Editing a nanobody against a Pseudomonas cytoplasmic protein

The starting design is a 113-residue nanobody with no reliably modelled position on its target, a Pseudomonas cytoplasmic protein or possibly one domain of it. Every structure and binding outcome here comes from computational prediction, not measurement. Residues are numbered sequentially along each chain, without an antibody numbering scheme.

Target: MNHFDTELEKSLKTDNIHYERLPKKDEENLINKIQQKITFSGSQINWKILQNATDLSHIDKSLAFSEISEKLNSLGVQRVIFLGDSAIEYAYSIAIADLRRALDIFAEFPQHTYIFPEQLHWIACLAFEGHIDYADLPYDEA

Starting nanobody: EVQLVESGGGVVQPGGSLRLSCVASRITIKDYYMAWYRQTPGNQRDWLATISSRGITEYADSVKGRFTVSRDNAKNTVYLQMNSLRPEDTALYYCRDLFRRYWGQGTLVTVSS

Here is the predicted structure of the unmutated complex.
Amino acid sequence: MNHFDTELEKSLKTDNIHYERLPKKDEENLINKIQQKITFSGSQINWKILQNATDLSHIDKSLAFSEISEKLNSLGVQRVIFLGDSAIEYAYSIAIADLRRALDIFAEFPQHTYIFPEQLHWIACLAFEGHIDYADLPYDEA
Amino acid sequence: EVQLVESGGGVVQPGGSLRLSCVASRITIKDYYMAWYRQTPGNQRDWLATISSRGITEYADSVKGRFTVSRDNAKNTVYLQMNSLRPEDTALYYCRDLFRRYWGQGTLVTVSS
């Protein structure tokens, strides 16, 4: 486990955030499913082709994180996956009650942070460059 | 474990060319978006180019027209052809799967007169 994951988990524990580190097999399965639902433009998800795409990049970061938290709570999910694309080696499952604080912690790392429920029907990204977006993902069980 | 191995770096004069390779093992890259990045000391990794699973490419403005990304799915390999190299292209070059967290050691490109 690299020093970024060690620092992350220390911060999560200090804030009493309920988290689980995903097994690599489970992480791989989630990544494979998400990749079938998205395309990329440059280094970022191609948000403009997804349903209900919302760009939060121009509002205050605290307000953007509150909107992401409210949106995820409205989905009725119990846990949310945080996946980093660079600094953080592992994906983490975070209890919905701790989501708002978890957003602040993960946002400090030098990476794109992807945030989605296990049901894979919604996704957000906190881009390292400061872009913040979310959108609906298509259902695979329709 | 999944590995991405970059190679083909070296020392070249301004205006010269290099071709970088990225060979993947333990995953089959044909269905994935692949990308090239570069990094200078003390800086974050900069995105350069992306190639889709269908071969559609996109480039950062700083390299557009000089760099070409391509793929050979039969060899599980992605390439970066770098032409008209400049001293500011000196960096460690990395490839990656855009959604997965796999980085190698990189391959060093030095452009000097």

Round 1. What does R96K+F99L do, given that neither Arg96 nor Phe99, both in the binder's CDR3, has a defined partner? Prediction: Binding is greatly improved, and this becomes the running best. Lys96 hydrogen-bonds to the backbone of target Asp85, while Leu99 nestles against target Ile31, Ile34, Gln35, Phe40 and Tyr114. Leucine plausibly suits this mostly hydrophobic patch, though either edit could drive the gain.

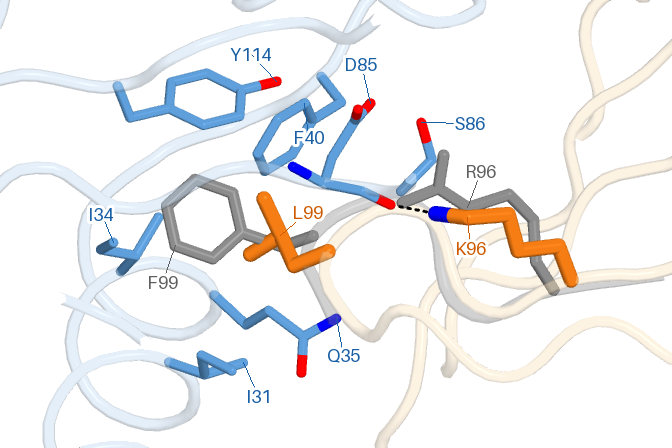
R96K+F99L near target Ile31, Phe40, Asp85 and Tyr114, with old side chains gray, new ones orange and target residues blue. Here and below, any dashes link polar atoms that lie close in one sampled model; the text follows the consensus of the predictions, so the two can differ.

Round 2. In the binder's CDR1, Tyr33 rests against target Phe40, which also borders Leu99. How does Y33V+L99S fare? Prediction: Binding is much weaker, with no settled pose. Both side chains shrink, and polar serine probably covers the hydrophobic patch poorly.

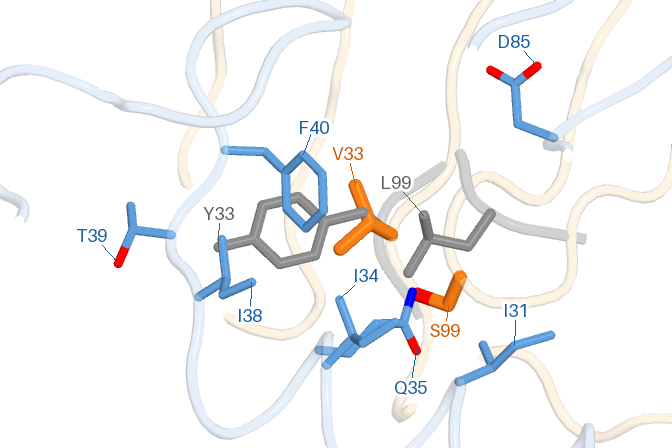
Y33V+L99S laid onto the earlier pose, near target Ile31, Gln35 and Phe40.

Round 3. Binder Leu99 occupies that patch. Binder Arg101 forms a salt bridge with target Glu27, lies near the like-charged Lys24, and contacts the Gly84–Glu89 stretch. What follows from L99Y+R101Q? Prediction: Binding is sharply reduced, and the placement becomes uncertain. Tyrosine may be too bulky, while glutamine gives up a positive charge beside an acidic surface.

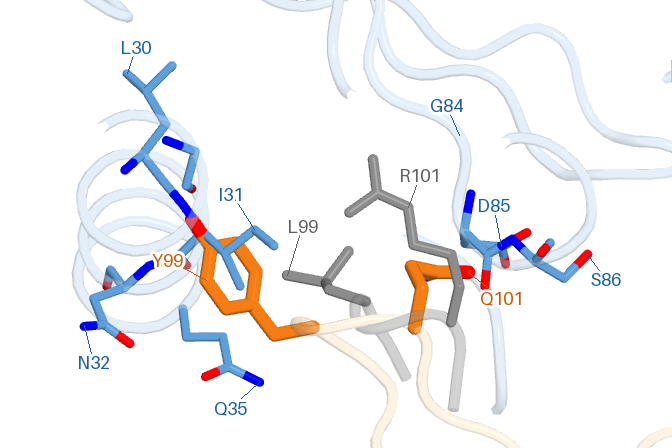
L99Y+R101Q laid onto the earlier pose, near target Glu27, Ile31 and Asp85.

Round 4. Binder Tyr32 hydrogen-bonds to target Glu28, and binder Leu98 touches target Phe40 and Ser43. What is the effect of Y32T+L98A? Prediction: The pair is computed to be unfavorable. Thr32 meets target Gln35, and Ala98 retains only Phe40. Binder Lys96 gains a salt bridge with target Asp85, but binder Asp97 and Arg100 lose hydrogen bonds to target Gln35, as does binder Glu58 to target Ser41. The smaller side chains may loosen the fit.

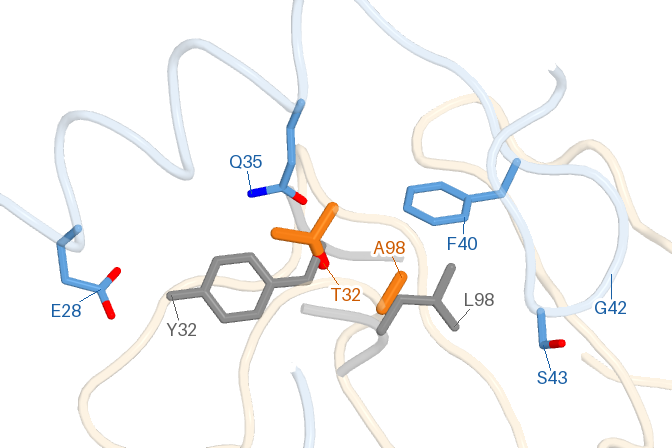
Y32T+L98A with target Glu28, Gln35, Phe40 and Ser43.

Round 5. What about Y33I+K96N, where binder Tyr33 leans on target Phe40 and binder Lys96 bonds to the target's Asp85 backbone? Prediction: Binding is far weaker, and no dependable pose emerges. Asparagine is neutral and may be too short to reach Asp85, although the isoleucine could also be responsible.

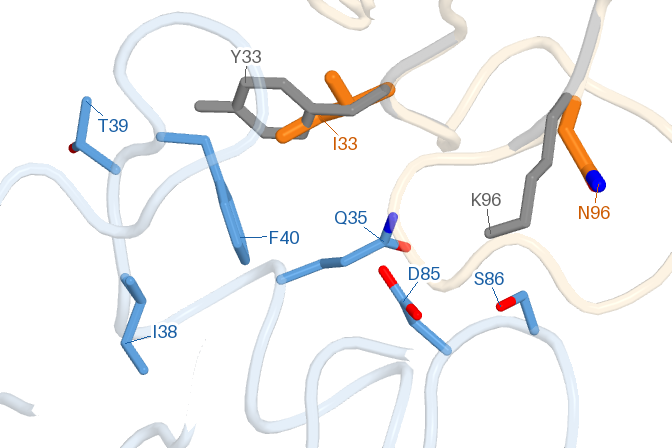
Y33I+K96N laid onto the earlier pose, near target Phe40 and Asp85.

Round 6. How does K96H+L99Y compare, replacing the binder's link to target Asp85 and its leucine beside target Ile31 and Phe40? Prediction: Binding is greatly reduced, leaving the nanobody without a clear position. Histidine lacks lysine's reach and dependable charge, and tyrosine may again crowd the patch.

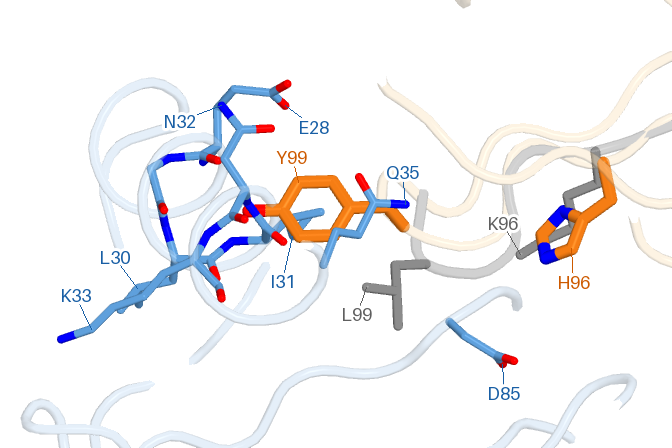
K96H+L99Y laid onto the earlier pose, near target Ile31, Gln35 and Asp85.

Round 7. Binder Leu98 lies against target Phe40 and Ser43, and binder Arg101 engages target Glu27 and the region around Asp85. What does L98Y+R101N bring? Prediction: The change is computed to be strongly unfavorable, and the pose is unresolved. A ring at 98 may not fit, and asparagine cannot supply arginine's salt bridge.

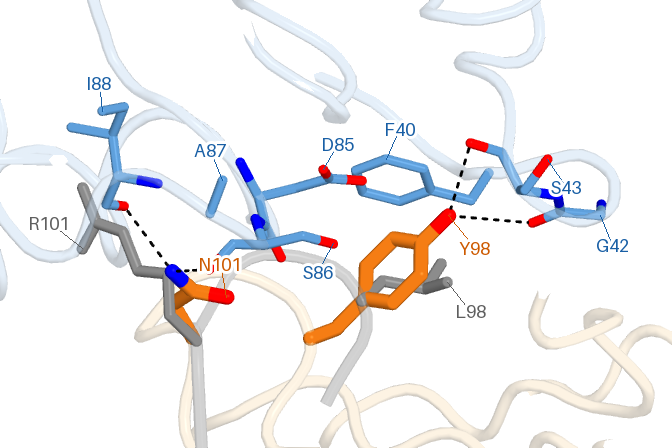
L98Y+R101N with target Phe40, Ser43, Asp85 and Ser86.

Round 8. Binder Thr28 has no lasting target contact, while binder Lys96 bonds to the target's Asp85 backbone. What happens with T28S+K96R? Prediction: Binding is much weaker. Ser28 likewise has no steady partner, and Arg96 keeps the backbone bond while adding a salt bridge to Asp85. Target Gln35 gains a backbone hydrogen bond with binder Tyr33 but loses its bond with binder Arg100. These contacts do not explain so large a drop.

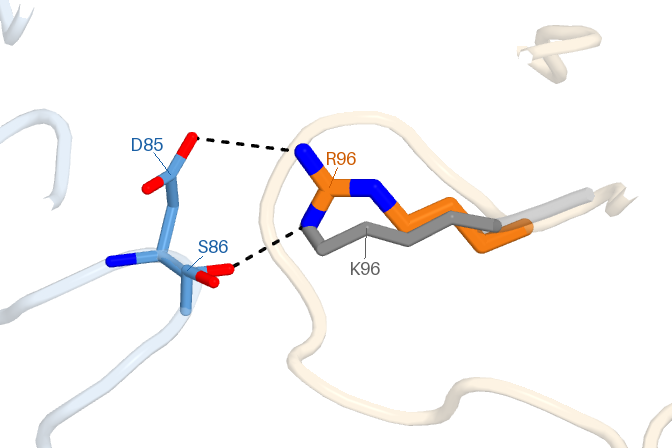
K96R with target Asp85 and Ser86.

Round 9. Binder Tyr32 hydrogen-bonds to target Glu28, whereas Ser53 in CDR2 has no consistent partner. Where does Y32H+S53N lead? Prediction: Binding is improved, making this the running best. His32 only grazes target Glu28, Asn32 and Gln35, and Asn53 makes no steady contact. Target Gln35 gains a backbone hydrogen bond with binder Asp31 and loses its bond with binder Asp97, while binder Arg101 no longer rests on target Asp85. The contacts offer no clear reason for the gain.

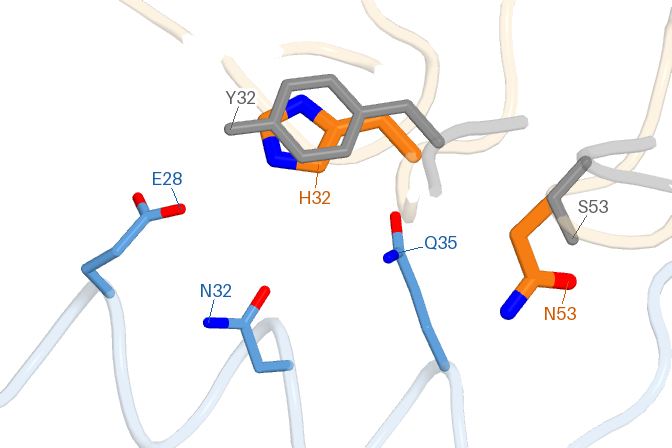
Y32H+S53N with target Glu28, Asn32 and Gln35.

Round 10. Binder Tyr33 and Leu98 both touch target Phe40, and Leu98 also reaches Ser43. What comes of Y33F+L98I? Prediction: Binding is essentially unchanged, so the round 9 design stays. Phe33 contacts target Gln35, Thr39 and Phe40, with a backbone hydrogen bond to Gln35. Ile98 keeps only Phe40, and binder Thr50 loses its bond to the target's Gly42 backbone. Gains and losses may cancel between these similar side chains.

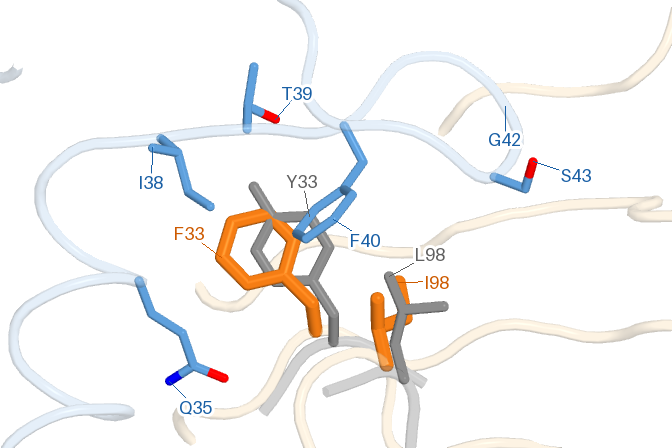
Y33F+L98I with target Gln35, Thr39, Phe40 and Ser43.

Round 11. What does K96Y+L98Y do in place of the binder's lysine at target Asp85 and leucine at target Phe40 and Ser43? Prediction: Binding is heavily reduced, with no trustworthy pose. Two large rings may overcrowd CDR3, and the positive charge near Asp85 is gone.

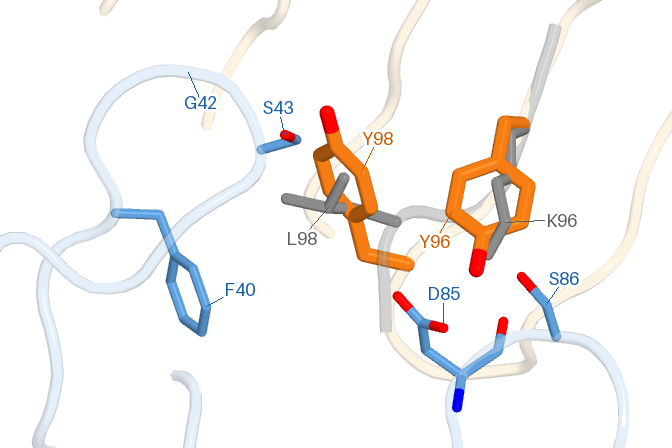
K96Y+L98Y laid onto the earlier pose, near target Phe40, Ser43 and Asp85.

Round 12. Binder Tyr33 touches target Phe40. Binder Arg100 runs along a target helix, forming a salt bridge with Glu28, lying against Ile31 and hydrogen-bonding to Asn32 and Gln35. How does Y33L+R100W turn out? Prediction: The pair is computed to be highly unfavorable, and the placement is uncertain. Tryptophan probably cannot replace arginine's polar network, though Leu33 may contribute.

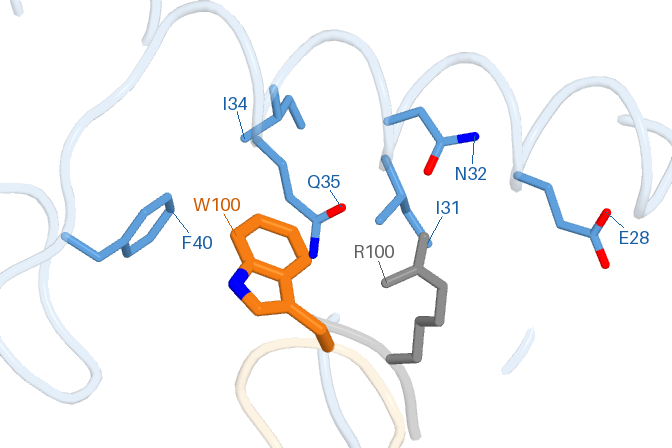
R100W with target Glu28, Ile31, Asn32 and Gln35.

Round 13. With binder Lys96 at target Asp85 and binder Leu99 in the hydrophobic patch, what results from K96Y+L99V? Prediction: Binding is far weaker, and the nanobody has no firm placement. Valine is hydrophobic but may be too short, and tyrosine again removes the charge at 96.

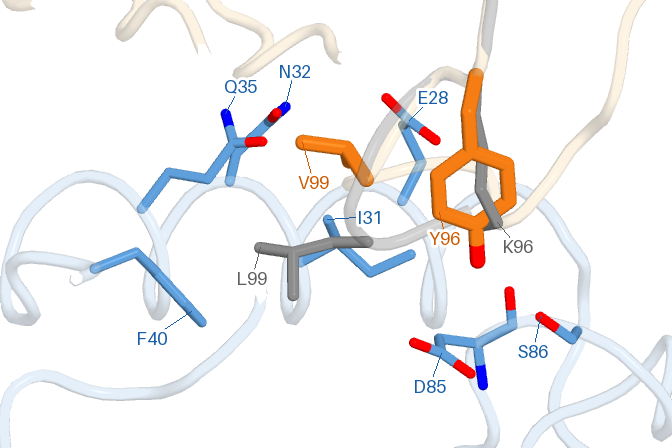
K96Y+L99V laid onto the earlier pose, near target Ile31, Phe40 and Asp85.

Round 14. Binder His32 brushes target Glu28, Asn32 and Gln35, and binder Lys96 bonds to the target's Asp85 backbone. What is the effect of H32Q+K96S? Prediction: Binding is sharply reduced, without a reliable pose. Serine likely falls short of Asp85, but glutamine's share in the loss is unknown.

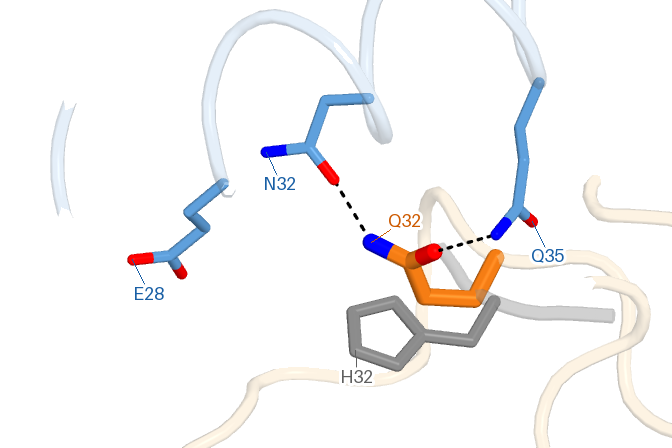
H32Q with target Glu28, Asn32 and Gln35.

Round 15. Binder Tyr33 rests on target Phe40. Binder Glu58 touches and hydrogen-bonds to target Ser41, and also bonds to the Gly42 backbone. How does Y33N+E58D fare? Prediction: Binding is stronger, and this becomes the running best. Asn33 still meets Phe40, and Asp58 keeps only the Gly42 bond. Binder Asn53 now bonds to the target's Gln35 backbone and binder Leu99 reaches target Ile38, while binder Leu98 leaves target Ser43. The shorter side chains may let the loops settle closer, though neither edit is tested alone.

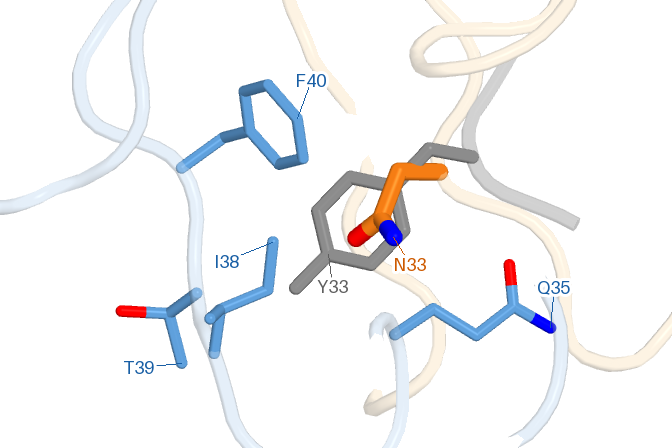
Y33N with target Gln35, Ile38, Thr39 and Phe40.

The best design overall is that of round 15, carrying Y32H+Y33N+S53N+E58D+R96K+F99L. Its interface is modelled with confidence, and its predicted binding is far stronger than the start's.

Final nanobody: EVQLVESGGGVVQPGGSLRLSCVASRITIKDHNMAWYRQTPGNQRDWLATISNRGITDYADSVKGRFTVSRDNAKNTVYLQMNSLRPEDTALYYCKDLLRRYWGQGTLVTVSS

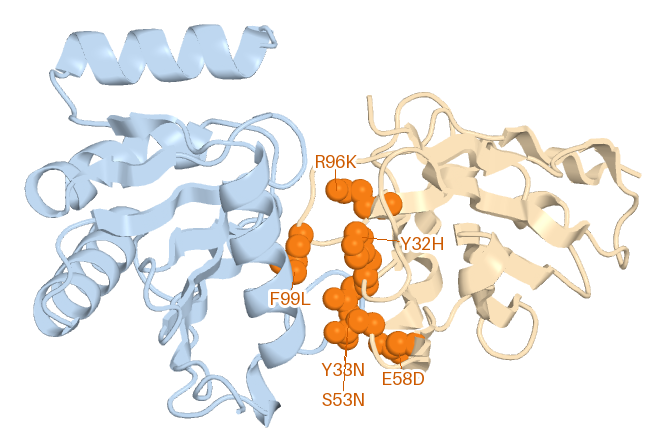
The final complex, with the target pale blue, the binder pale orange and side chains that differ from the start as orange spheres.

What does this target want from a binder? The predictions favor a CDR3 with a hydrophobic center and positively charged flanks. Binder Leu99 covers target Ile31, Gln35, Ile38, Phe40 and Tyr114, with binder Leu98 and Asn33 also meeting Phe40. Lys96 reaches the target's Asp85 backbone, Arg100 engages target Glu28, Asn32 and Gln35, and Arg101 lies against target Ser86 and Glu89.

Around this core, the favored design uses polar CDR2 residues to bond to target backbone: Thr50 and Asp58 to Gly42, Asn53 to Gln35, and Arg54 to Gln36. From the framework, Trp47 rests on target Gly42 and Ser43, and Trp103 hydrogen-bonds to target Ser86.

The predictions disfavor designs that replace binder Lys96, even with arginine, or that alter Leu99, Arg100 or Arg101. Designs with tyrosine or alanine at 98, or valine, isoleucine or leucine at 33, also fare poorly, whereas Phe33 with Ile98 is tolerated. Because every edit comes paired, these preferences are inferences about the individual positions.